# Side-chain replacements in an antibody Fv designed against a YbjN domain protein

The target was a YbjN domain-containing protein from Croceibacterium atlanticum: MLVKRLPIAAAMALAFAATPAMAQDGAECPAGLVCASEPQTVVDALERAGLEPELGTDDQGDPKIVGQHGNWTFNLFFYDCVDNADCKALQFEIAFNNDDGLNTLELANEWNRTKRFGQLSLGENDLLNFSYDVTAVGGLTQDNFADVADWWIVLLDGLSDFFMDHGA

The starting Fv, numbered sequentially along its heavy (H:) and light (L:) chains, with prefixes reserved for antibody residues, was: VH: QVQLLESGAVLARPGTSVKISCKASGFTSTRYSIHWVKQRPGQGLEWIGGNNVHRNTPMYDPKFQGRVTITADTSTSTVFMELSSLRSEDTAVYYCARYERYTPDYWGQGTLVTVSS VL: DIQMTQSPSSLSASVGDRVTITCKASQDIYNELSWYQQKPEKAPKSLIYYASVLADGVPSRFSGSGSGTDYTLTISSLQPEDFATYYCLQTLNLPLTFGGGTKVEIK

Backbone model:
């Protein structure tokens, strides 16, 4: 279980809305790959990783996936899209408000100088963002994406421990 | 600081078109979008669609079925909404709002469109 | 489309009262639920996003709760400036859909 420092989206028990696995059309995403151009392939891969994905749409009209890890709810944003489709990059993201007073530039810099892959940044209203960007041009093999997802899990677990070590 | 300034009130006849504007200032990011929300007198809020000023890739509620065109002029940071084939039920206040990731957070003052009979 | 059912449609309350307003979504929306306050002839003002996060500058007497399909806005001690209409909004997917609104009137 992750530390009680809740992100701005809290985890929920998911009712199964497991859609049947969507066959990709194959025109732009080679069969068997995980492609940002075919969001259902990303949904399926995240489901296999146990991250409880739900496909939605972001503020730009681009695909977006909401996922769960422990009591944390995170976003997976799609980037480099054309007409809200044919996307080429992904960003895992979770944000934390400053209700507990822990969100400082010093906290973010300590993570960033000592940890790999994920980055902390302090934004407007002292919102603390954690992000992990993945290029997906041409698609990823199932094993490659599984490792991407495993890293996100390691990053979230590590971030939880990091918050606890810094007074969370 | 983000500010959204809408164009002035419009009186229009049924069957004609109206084009209203929302000028944004304080935008430094391509991540924001501008969304349009309709409110009829004494009624609730209804989403129409949106557009990113820099990408000019519009999105629409199907209920407006090609009667709405949302465009942007990146050189002036202005988003436009054109509504055609006006009917009496199009009489409403039309708000523009900035939507970044989580929720629409900054709103224009609203533009009243009145469709006379 | 995700349907948002907001209740009650109106209520009467006195200054100091605890007020609760509910929204029910037609499917799970994973806390992608916002609350807005609107006063007559004014634009909506953001109160809460992601079900429970207070928007900047919003008084702590406002709080949001809920999960899944069921969400609640609470005003712990109603103030004179809180007489307004309140709307929920789901942001999980397009089209964005608002609840029908709750008008809070002075008793």
């Amino acid at each position: 279980m992750l530390v009680k420092r809740l992100p701005i989206a809290a985890a929920m028990a998911l009712a199964f809305a497991a859609t049947p696995a969507m066959a990709q059309d194959g025109a732009e995403c080679p069969a068997g790959l995980v492609c940002a151009s075919e969001p259902q392939t990303v949904v399926d891969a995240l489901e296999r990783a146990g991250l409880e994905p739900e496909l939605g749409t972001d503020d730009q009209g681009d695909p977006k996936i909401v996922g769960q890890h422990g009591n944390w709810t995170f976003n997976l944003f799609f980037y480099d899209c054309v007409d809200n489709a044919d996307c080429k990059a992904l960003q895992f993201e979770i944000a934390f408000n400053n209700d507990d007073g822990l969100n400082t530039l010093e906290l973010a810099n300590e993570w960033n100088r000592t940890k790999r892959f994920g980055q902390l940044s302090l934004g407007e209203n002292d919102l603390l963002n954690f992000s992990y960007d993945v290029t997906a041009v041409g698609g990823l093999t199932q094993d490659n994406f599984a490792d991407v997802a495993d890293w996100w899990i390691v990053l979230l677990d590590g971030l939880s421990d990091f918050f606890m070590d810094h007074g969370a | 600081q983000v500010q959204l300034l809408e164009s002035g009130a419009v009186l229009a006849r049924p069957g004609t078109s109206v084009k209203i504007s929302c000028k944004a200032s304080g935008f430094t990011s391509t991540r924001y979008s501008i969304h349009w929300v309709k409110q009829r007198p004494g009624q609730g809020l209804e989403w129409i669609g949106g557009n990113n000023v820099h990408r000019n890739t519009p999105m629409y509620d199907p209920k407006f079925q090609g009667r709405v065109t949302i465009t942007a002029d990146t050189s002036t940071s202005t988003v436009f909404m054109e509504l055609s084939s006006l009917r009496s039920e199009d009489t409403a206040v039309y708000y523009c709002a900035r939507y970044e990731r989580y929720t629409p957070d900054y709103w224009g003052q609203g533009t009243l469109v009145t469709v006379s009979s | 489309d995700i349907q948002m059912t907001q209740s009650p449609s109106s209520l009467s309350a006195s200054v100091g009262d605890r007020v609760t307003i509910t929204c029910k979504a037609s499917q799970d929306i994973y806390n992608e639920l916002s609350w807005y306050q609107q006063k007559p002839e004014k634009a909506p003002k953001s109160l809460i996003y992601y079900a429970s996060v207070l928007a900047d500058g919003v008084p702590s007497r406002f709080s949001g709760s809920g999960s899944g399909t069921d969400y609640t806005l609470t005003i712990s001690s109603l103030q004179p400036e809180d007489f307004a209409t309140y709307y929920c909004l789901q942001t999980l997917n397009l089209p964005l859909t608002f609840g029908g609104g709750t008008k809070v009137e002075i008793k």

All structures and outcomes described here came from computation, and none from experiment.

1. The candidate H:Y32→H + H:Y99→P underperformed greatly in silico against its parent, the starting design. It had no reliable pose. In the parent, H:Y32 of CDR-H1 only grazed Q60, while H:Y99 of CDR-H3 lay against the target's loop residue D59. Proline restricts the backbone and may have distorted CDR-H3, although neither replacement was tested alone.

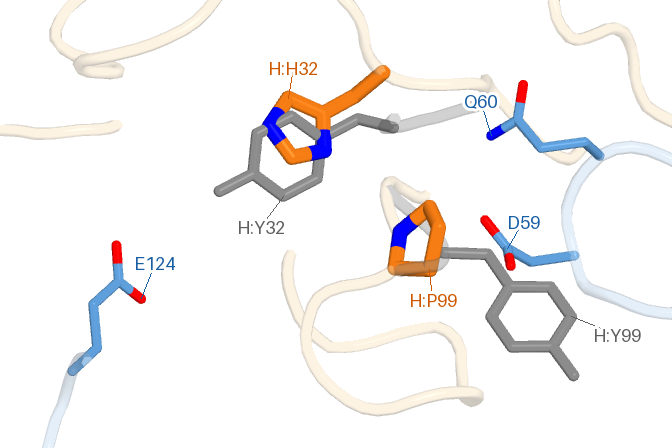
H:Y99→P and H:Y32→H overlaid on the parent's pose near D59, Q60 and E124, with old side chains gray, new ones orange and target residues blue. These views use one predicted model apiece and draw its polar contacts as dashes; the discussion ignores those that don't recur across predictions.

2. For H:E100→Q + L:D28→E + L:E32→D + L:L92→V, the predicted effect was strongly negative. No binding mode was clearly defined. Of the original residues, only L:E32 in CDR-L1 had made a substantial contact, a salt bridge with K64. The shorter aspartate may not have reached that lysine, but this hardly explained so large a loss.

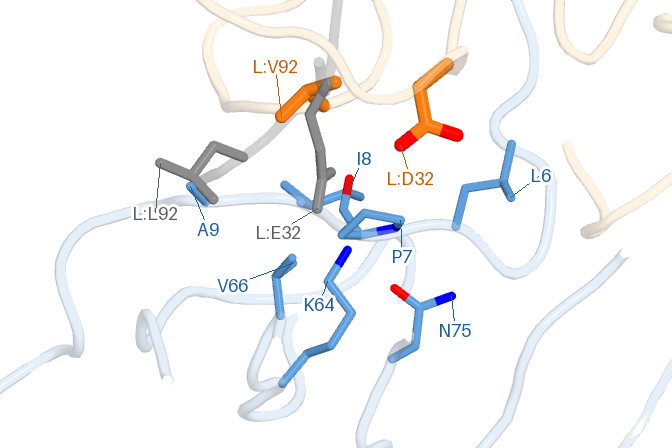
L:L92→V and L:E32→D, with target residues including K64, V66 and N75.

3. Predicted affinity fell sharply with H:Y99→L + H:R101→H. The placement of the Fv became uncertain. H:R101 in CDR-H3 had packed on F77, formed a salt bridge with E93 and hydrogen-bonded to D59, Y79 and Q91. Histidine, shorter and mostly uncharged, probably could not sustain this network, and the loss of the H:Y99 ring beside D59 may have contributed.

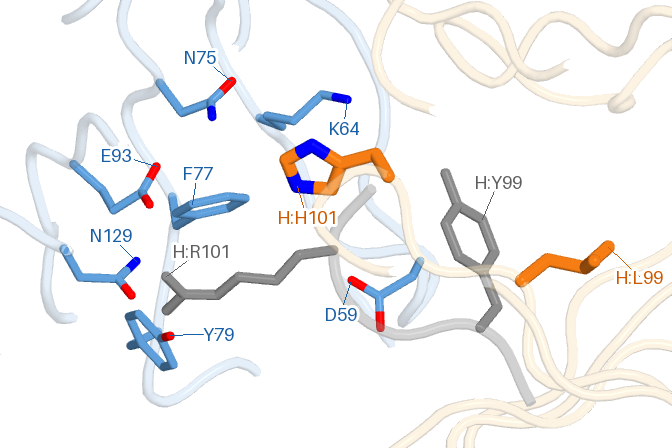
H:R101→H and H:Y99→L overlaid on the parent's pose near D59, F77, Y79 and E93.

4. The pair H:T57→S + L:L92→N was predicted to be beneficial and became the parent. In CDR-L3, the leucine had only brushed the target, whereas L:N92 hydrogen-bonded through its backbone to K64. In CDR-H2, the serine gave up the threonine's packing on D83, and nearby H:S33 gained a hydrogen bond to Q60. The added polar contacts may have outweighed the lost packing.

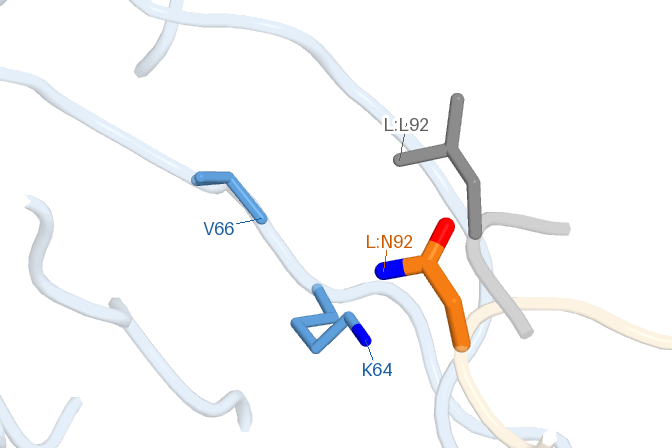
L:L92→N beside K64 and V66.

5. With H:Y99→H + L:Y49→W, the candidate outperformed its parent in silico and replaced it. H:H99 kept the packing on D59 and added a hydrogen bond to it. The framework residue L:W49 still hydrogen-bonded to N125, but its larger ring also covered E124, N125 and L127. H:P104 came to rest on E124 and L:L94 on D59, while H:R31 lost a backbone hydrogen bond to Q60. Either replacement could plausibly have produced the gain.

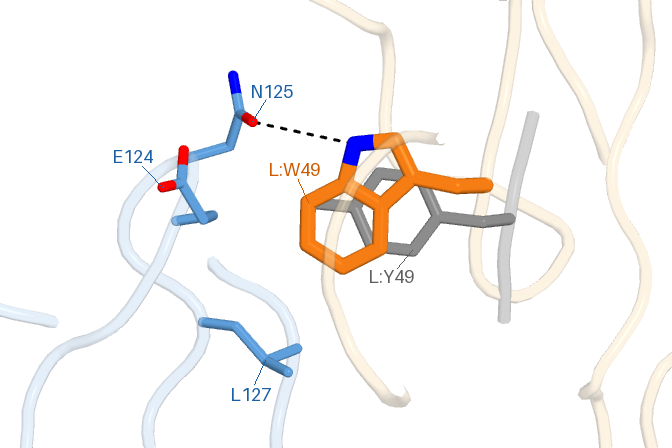
L:Y49→W beside E124, N125 and L127.

6. The combination H:R101→N + L:Y30→F + L:E32→K was computed to be highly unfavorable. It yielded no trustworthy pose. In this parent, H:R101 formed salt bridges with D58 and D59, L:Y30 hydrogen-bonded to E54, and L:E32 paired with K64. The replacements removed the arginine's charge, deleted the tyrosine's hydroxyl and put a positive charge where K64 had met a negative one. Their separate costs were unknown.

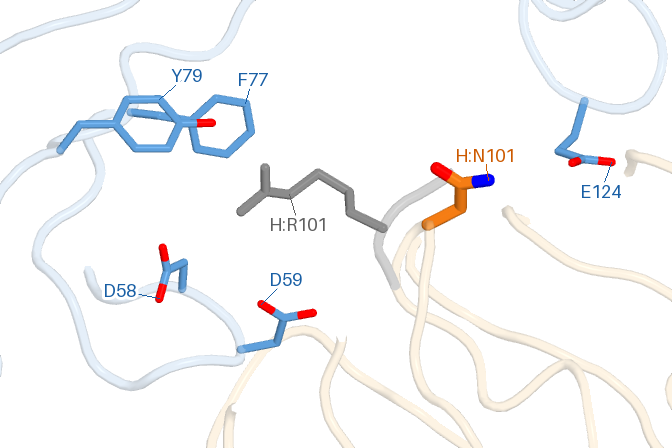
H:R101→N overlaid on the parent's pose near D58, D59, F77 and Y79.

7. Predicted affinity rose with H:Y102→R + L:S52→T + L:L94→K, and all three were carried forward. H:Y102 of CDR-H3 had hydrogen-bonded to N75 and E93 and packed on E93, A95 and L127. Arginine kept the L127 contact and formed a salt bridge with E93, while L:Y50 moved against A95. L:T52 preserved a hydrogen bond to N97, and L:K94 packed on G61 but no longer on D59. The new charge pair may have helped, although the bridge between L:E32 and K64 disappeared.

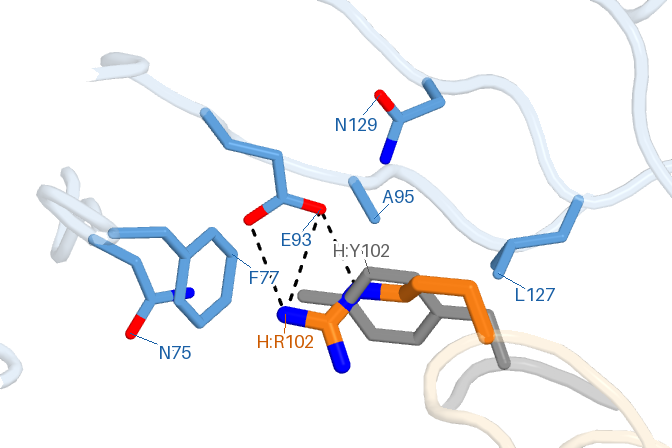
H:Y102→R with N75, E93, A95 and L127.

8. The candidate H:R101→V + H:R102→F was predicted to be severely deleterious. The Fv found no dependable position on the target. The adjacent arginines had formed salt bridges, H:R101 with D58 and D59 and H:R102 with E93. Nonpolar side chains could pair with none of these carboxylates, which was the likely source of the loss.

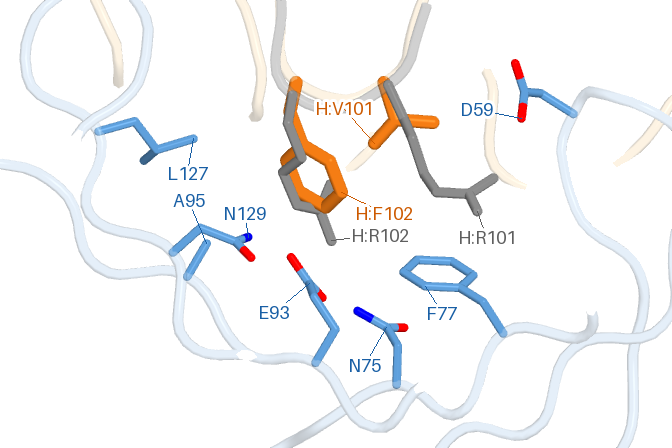
H:R102→F and H:R101→V overlaid on the parent's pose near D59, F77, E93 and L127.

9. For H:R101→G + H:P104→V + H:Y106→L + L:D56→N, the predicted effect was markedly negative. The complex was too uncertain for contacts to be assigned. Glycine removed the side chain that had reached D58, D59, F77 and Y79. Replacing H:P104, which had rested on E124, may also have loosened CDR-H3. L:D56 had hydrogen-bonded to N125, whereas H:Y106 had scarcely met the target.

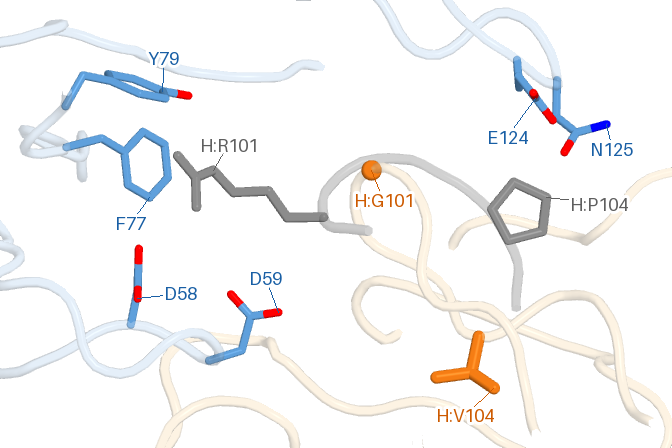
H:R101→G and H:P104→V overlaid on the parent's pose near D58, D59, F77, Y79 and E124.

10. The set H:R102→Y + L:E32→Y + L:L54→D + L:K94→L was computed to be favorable and became the parent. The restored H:Y102 hydrogen-bonded to E93 and packed on E93, A95 and L127. L:Y32 reached N75 with a hydrogen bond, where the glutamate no longer had a stable partner. The restored L:L94 lay against D59 and Q60, and L:D54, like the leucine before it, only skimmed N125. Two replacements reversed parts of candidate 7, a reminder that an improved combination does not establish the value of each member.

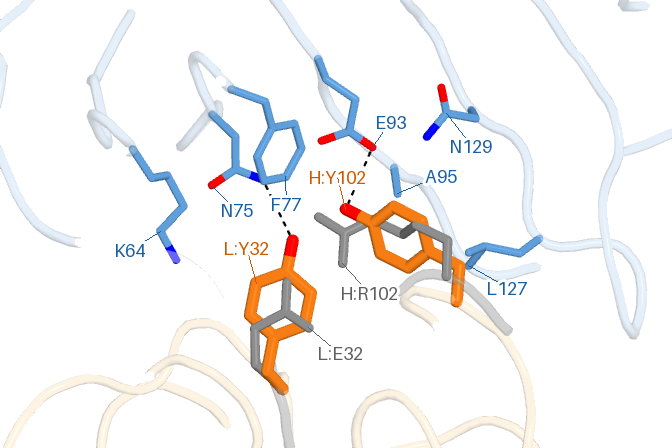
H:R102→Y and L:E32→Y with K64, N75, E93, A95 and L127.

11. With H:S57→E + H:R101→G + L:L94→V, predicted affinity fell steeply. Glycine lost the arginine's contacts with D58, F77 and Y79. H:E57 hydrogen-bonded to the backbone of D83 but brought its negative charge close to D62 and D83, and L:V94 kept contact with D59 but not Q60. New hydrogen bonds from H:Y102, L:D54 and L:N92 apparently could not offset the lost contacts and likely repulsion.

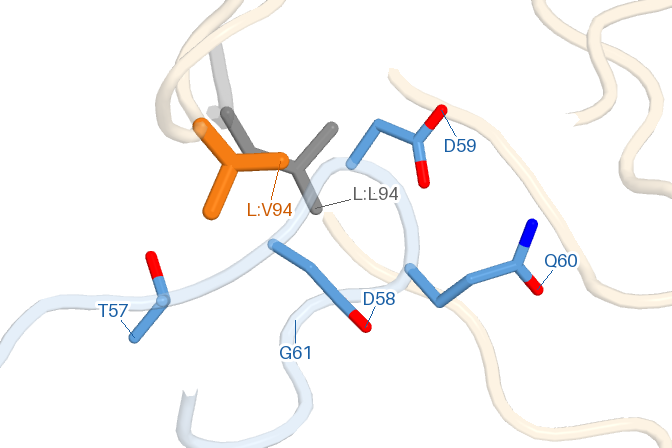
L:L94→V beside target residues T57 to G61.

12. The pair H:R101→F + H:Y102→F underperformed by a wide margin in silico. No convincing pose emerged. Phenylalanine offered a ring for packing at each position, but could neither form the salt bridge with D58 nor hydrogen-bond to Y79 or E93. Nonpolar bulk alone seemed insufficient for this part of the target.

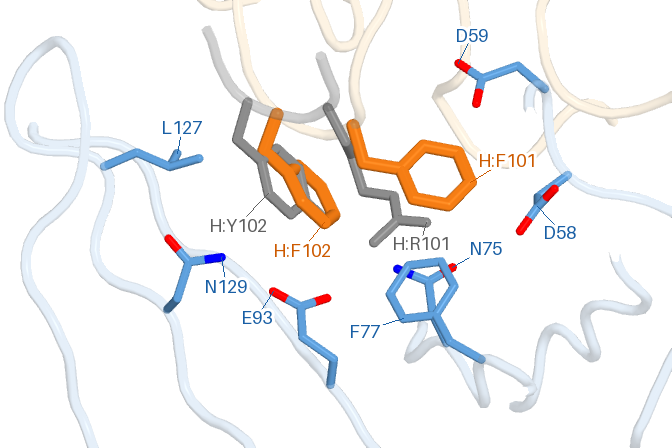
H:Y102→F and H:R101→F with D58, D59, F77, E93 and L127.

13. The predicted effect of H:Y102→F + L:Y50→I was strongly negative. The binding mode was unresolved even though H:R101 remained. Both tyrosines had packed on A95 and L127, and the hydroxyl of H:Y102 had suited E93. Losing that hydroxyl, losing the CDR-L2 ring, or both could have been responsible.

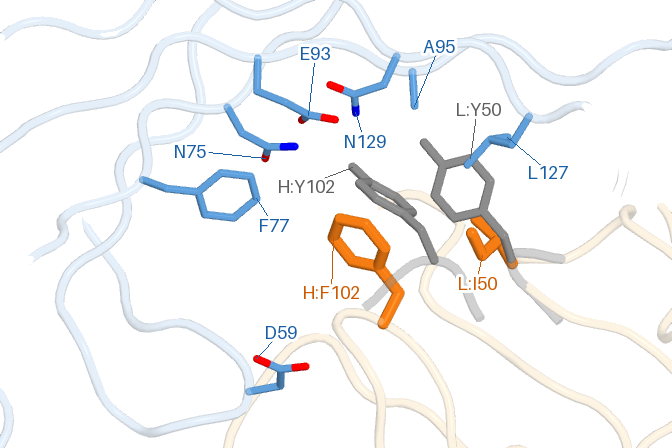
H:Y102→F and L:Y50→I overlaid on the parent's pose near E93, A95 and L127.

14. The candidate H:R101→L + L:D56→E was predicted to be deleterious, though not drastically. Leucine still packed on F77 but lost the interactions with D58 and Y79. L:E56 made no lasting contact, and the hydrogen bonds from L:D56 and L:W49 to N125 both vanished, while L:D54 gained one through its backbone and H:N52 packed on Q60. Leucine appeared to supply only the nonpolar part of the arginine's role.

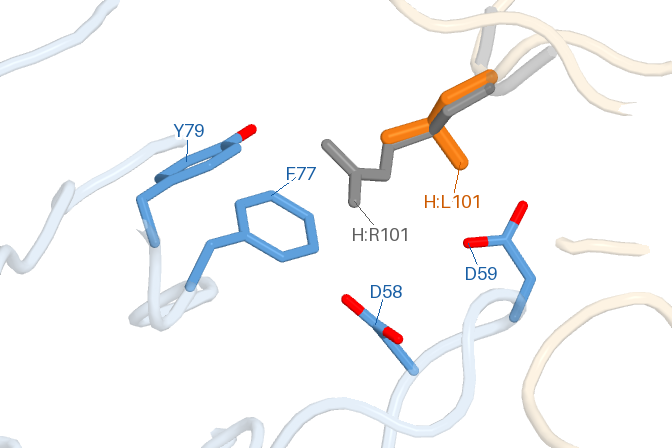
H:R101→L with D58, D59, F77 and Y79.

15. The set H:R55→L + L:Y30→N + L:D54→N + L:T91→R was computed to be very unfavorable. The Fv adopted a different pose, in which H:L55 packed on V154 and L:R91 formed a salt bridge with D161 and lay against M164. Neither asparagine made a persistent contact. The original pose may have been weakened by losing the H:R55 bridge to D62 and the packing of L:Y30 on V66 and T73.

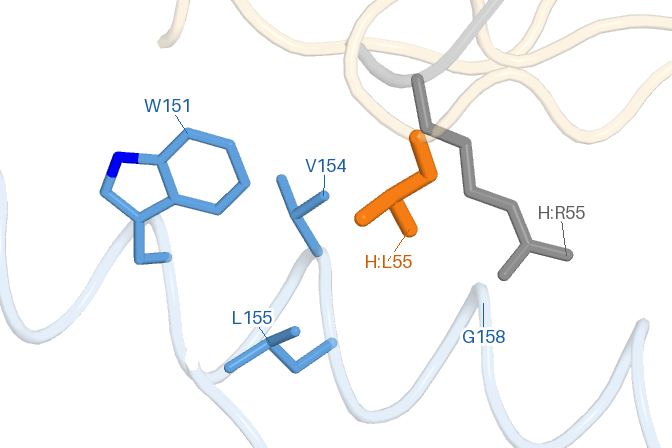
H:R55→L near W151, V154, L155 and G158, with the parent overlaid on the new pose.

Candidate 10 was the best design overall and far outperformed the starting Fv in silico, with a confidently modelled interface. It carried H:T57→S + H:Y99→H + L:E32→Y + L:Y49→W + L:S52→T + L:L54→D + L:L92→N.

Its sequence was: VH: QVQLLESGAVLARPGTSVKISCKASGFTSTRYSIHWVKQRPGQGLEWIGGNNVHRNSPMYDPKFQGRVTITADTSTSTVFMELSSLRSEDTAVYYCARHERYTPDYWGQGTLVTVSS VL: DIQMTQSPSSLSASVGDRVTITCKASQDIYNYLSWYQQKPEKAPKSLIWYATVDADGVPSRFSGSGSGTDYTLTISSLQPEDFATYYCLQTNNLPLTFGGGTKVEIK

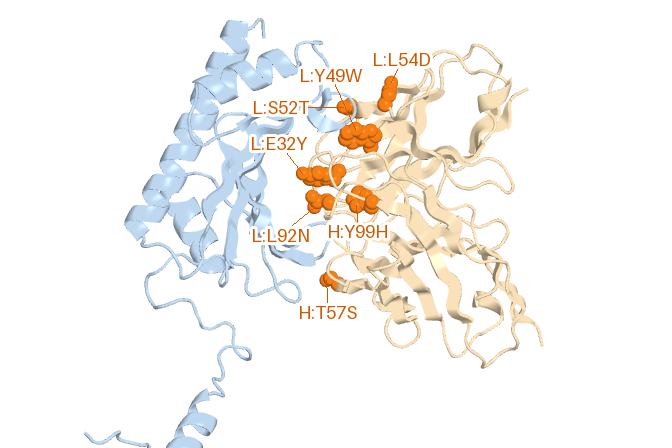
The final complex, with the target pale blue, the Fv pale orange and side chains that differ from the start as orange spheres.

The predictions favored a CDR-H3 that combined packing with polar partners for the target's acidic residues. H:R101 spanned D58, F77 and Y79, and every candidate that replaced it underperformed in silico, although always with other changes present. At position H:102, tyrosine and arginine could each engage E93 while covering L127, and histidine at H:99 suited D59. In CDR-H2, H:R55 paired with D62 and H:N52 hydrogen-bonded to Q60.

On the light chain, the predictions favored aromatic rings over the target's strands: L:W49 on E124, L127 and the loop residue N125, L:Y50 on A95 and L127, and L:Y30 on V66 and T73. Polar groups at L:Y32, L:T52, L:D56 and L:N92 met N75, N97, N125 and K64, respectively, and L:L94 packed on D59 and Q60.

With the caution that no replacement was tested alone, the predictions argued against short or nonpolar side chains at H:101, phenylalanine at H:102, proline or leucine at H:99, loss of the rings at L:30 and L:50, and a negative charge at H:57 beside D62 and D83.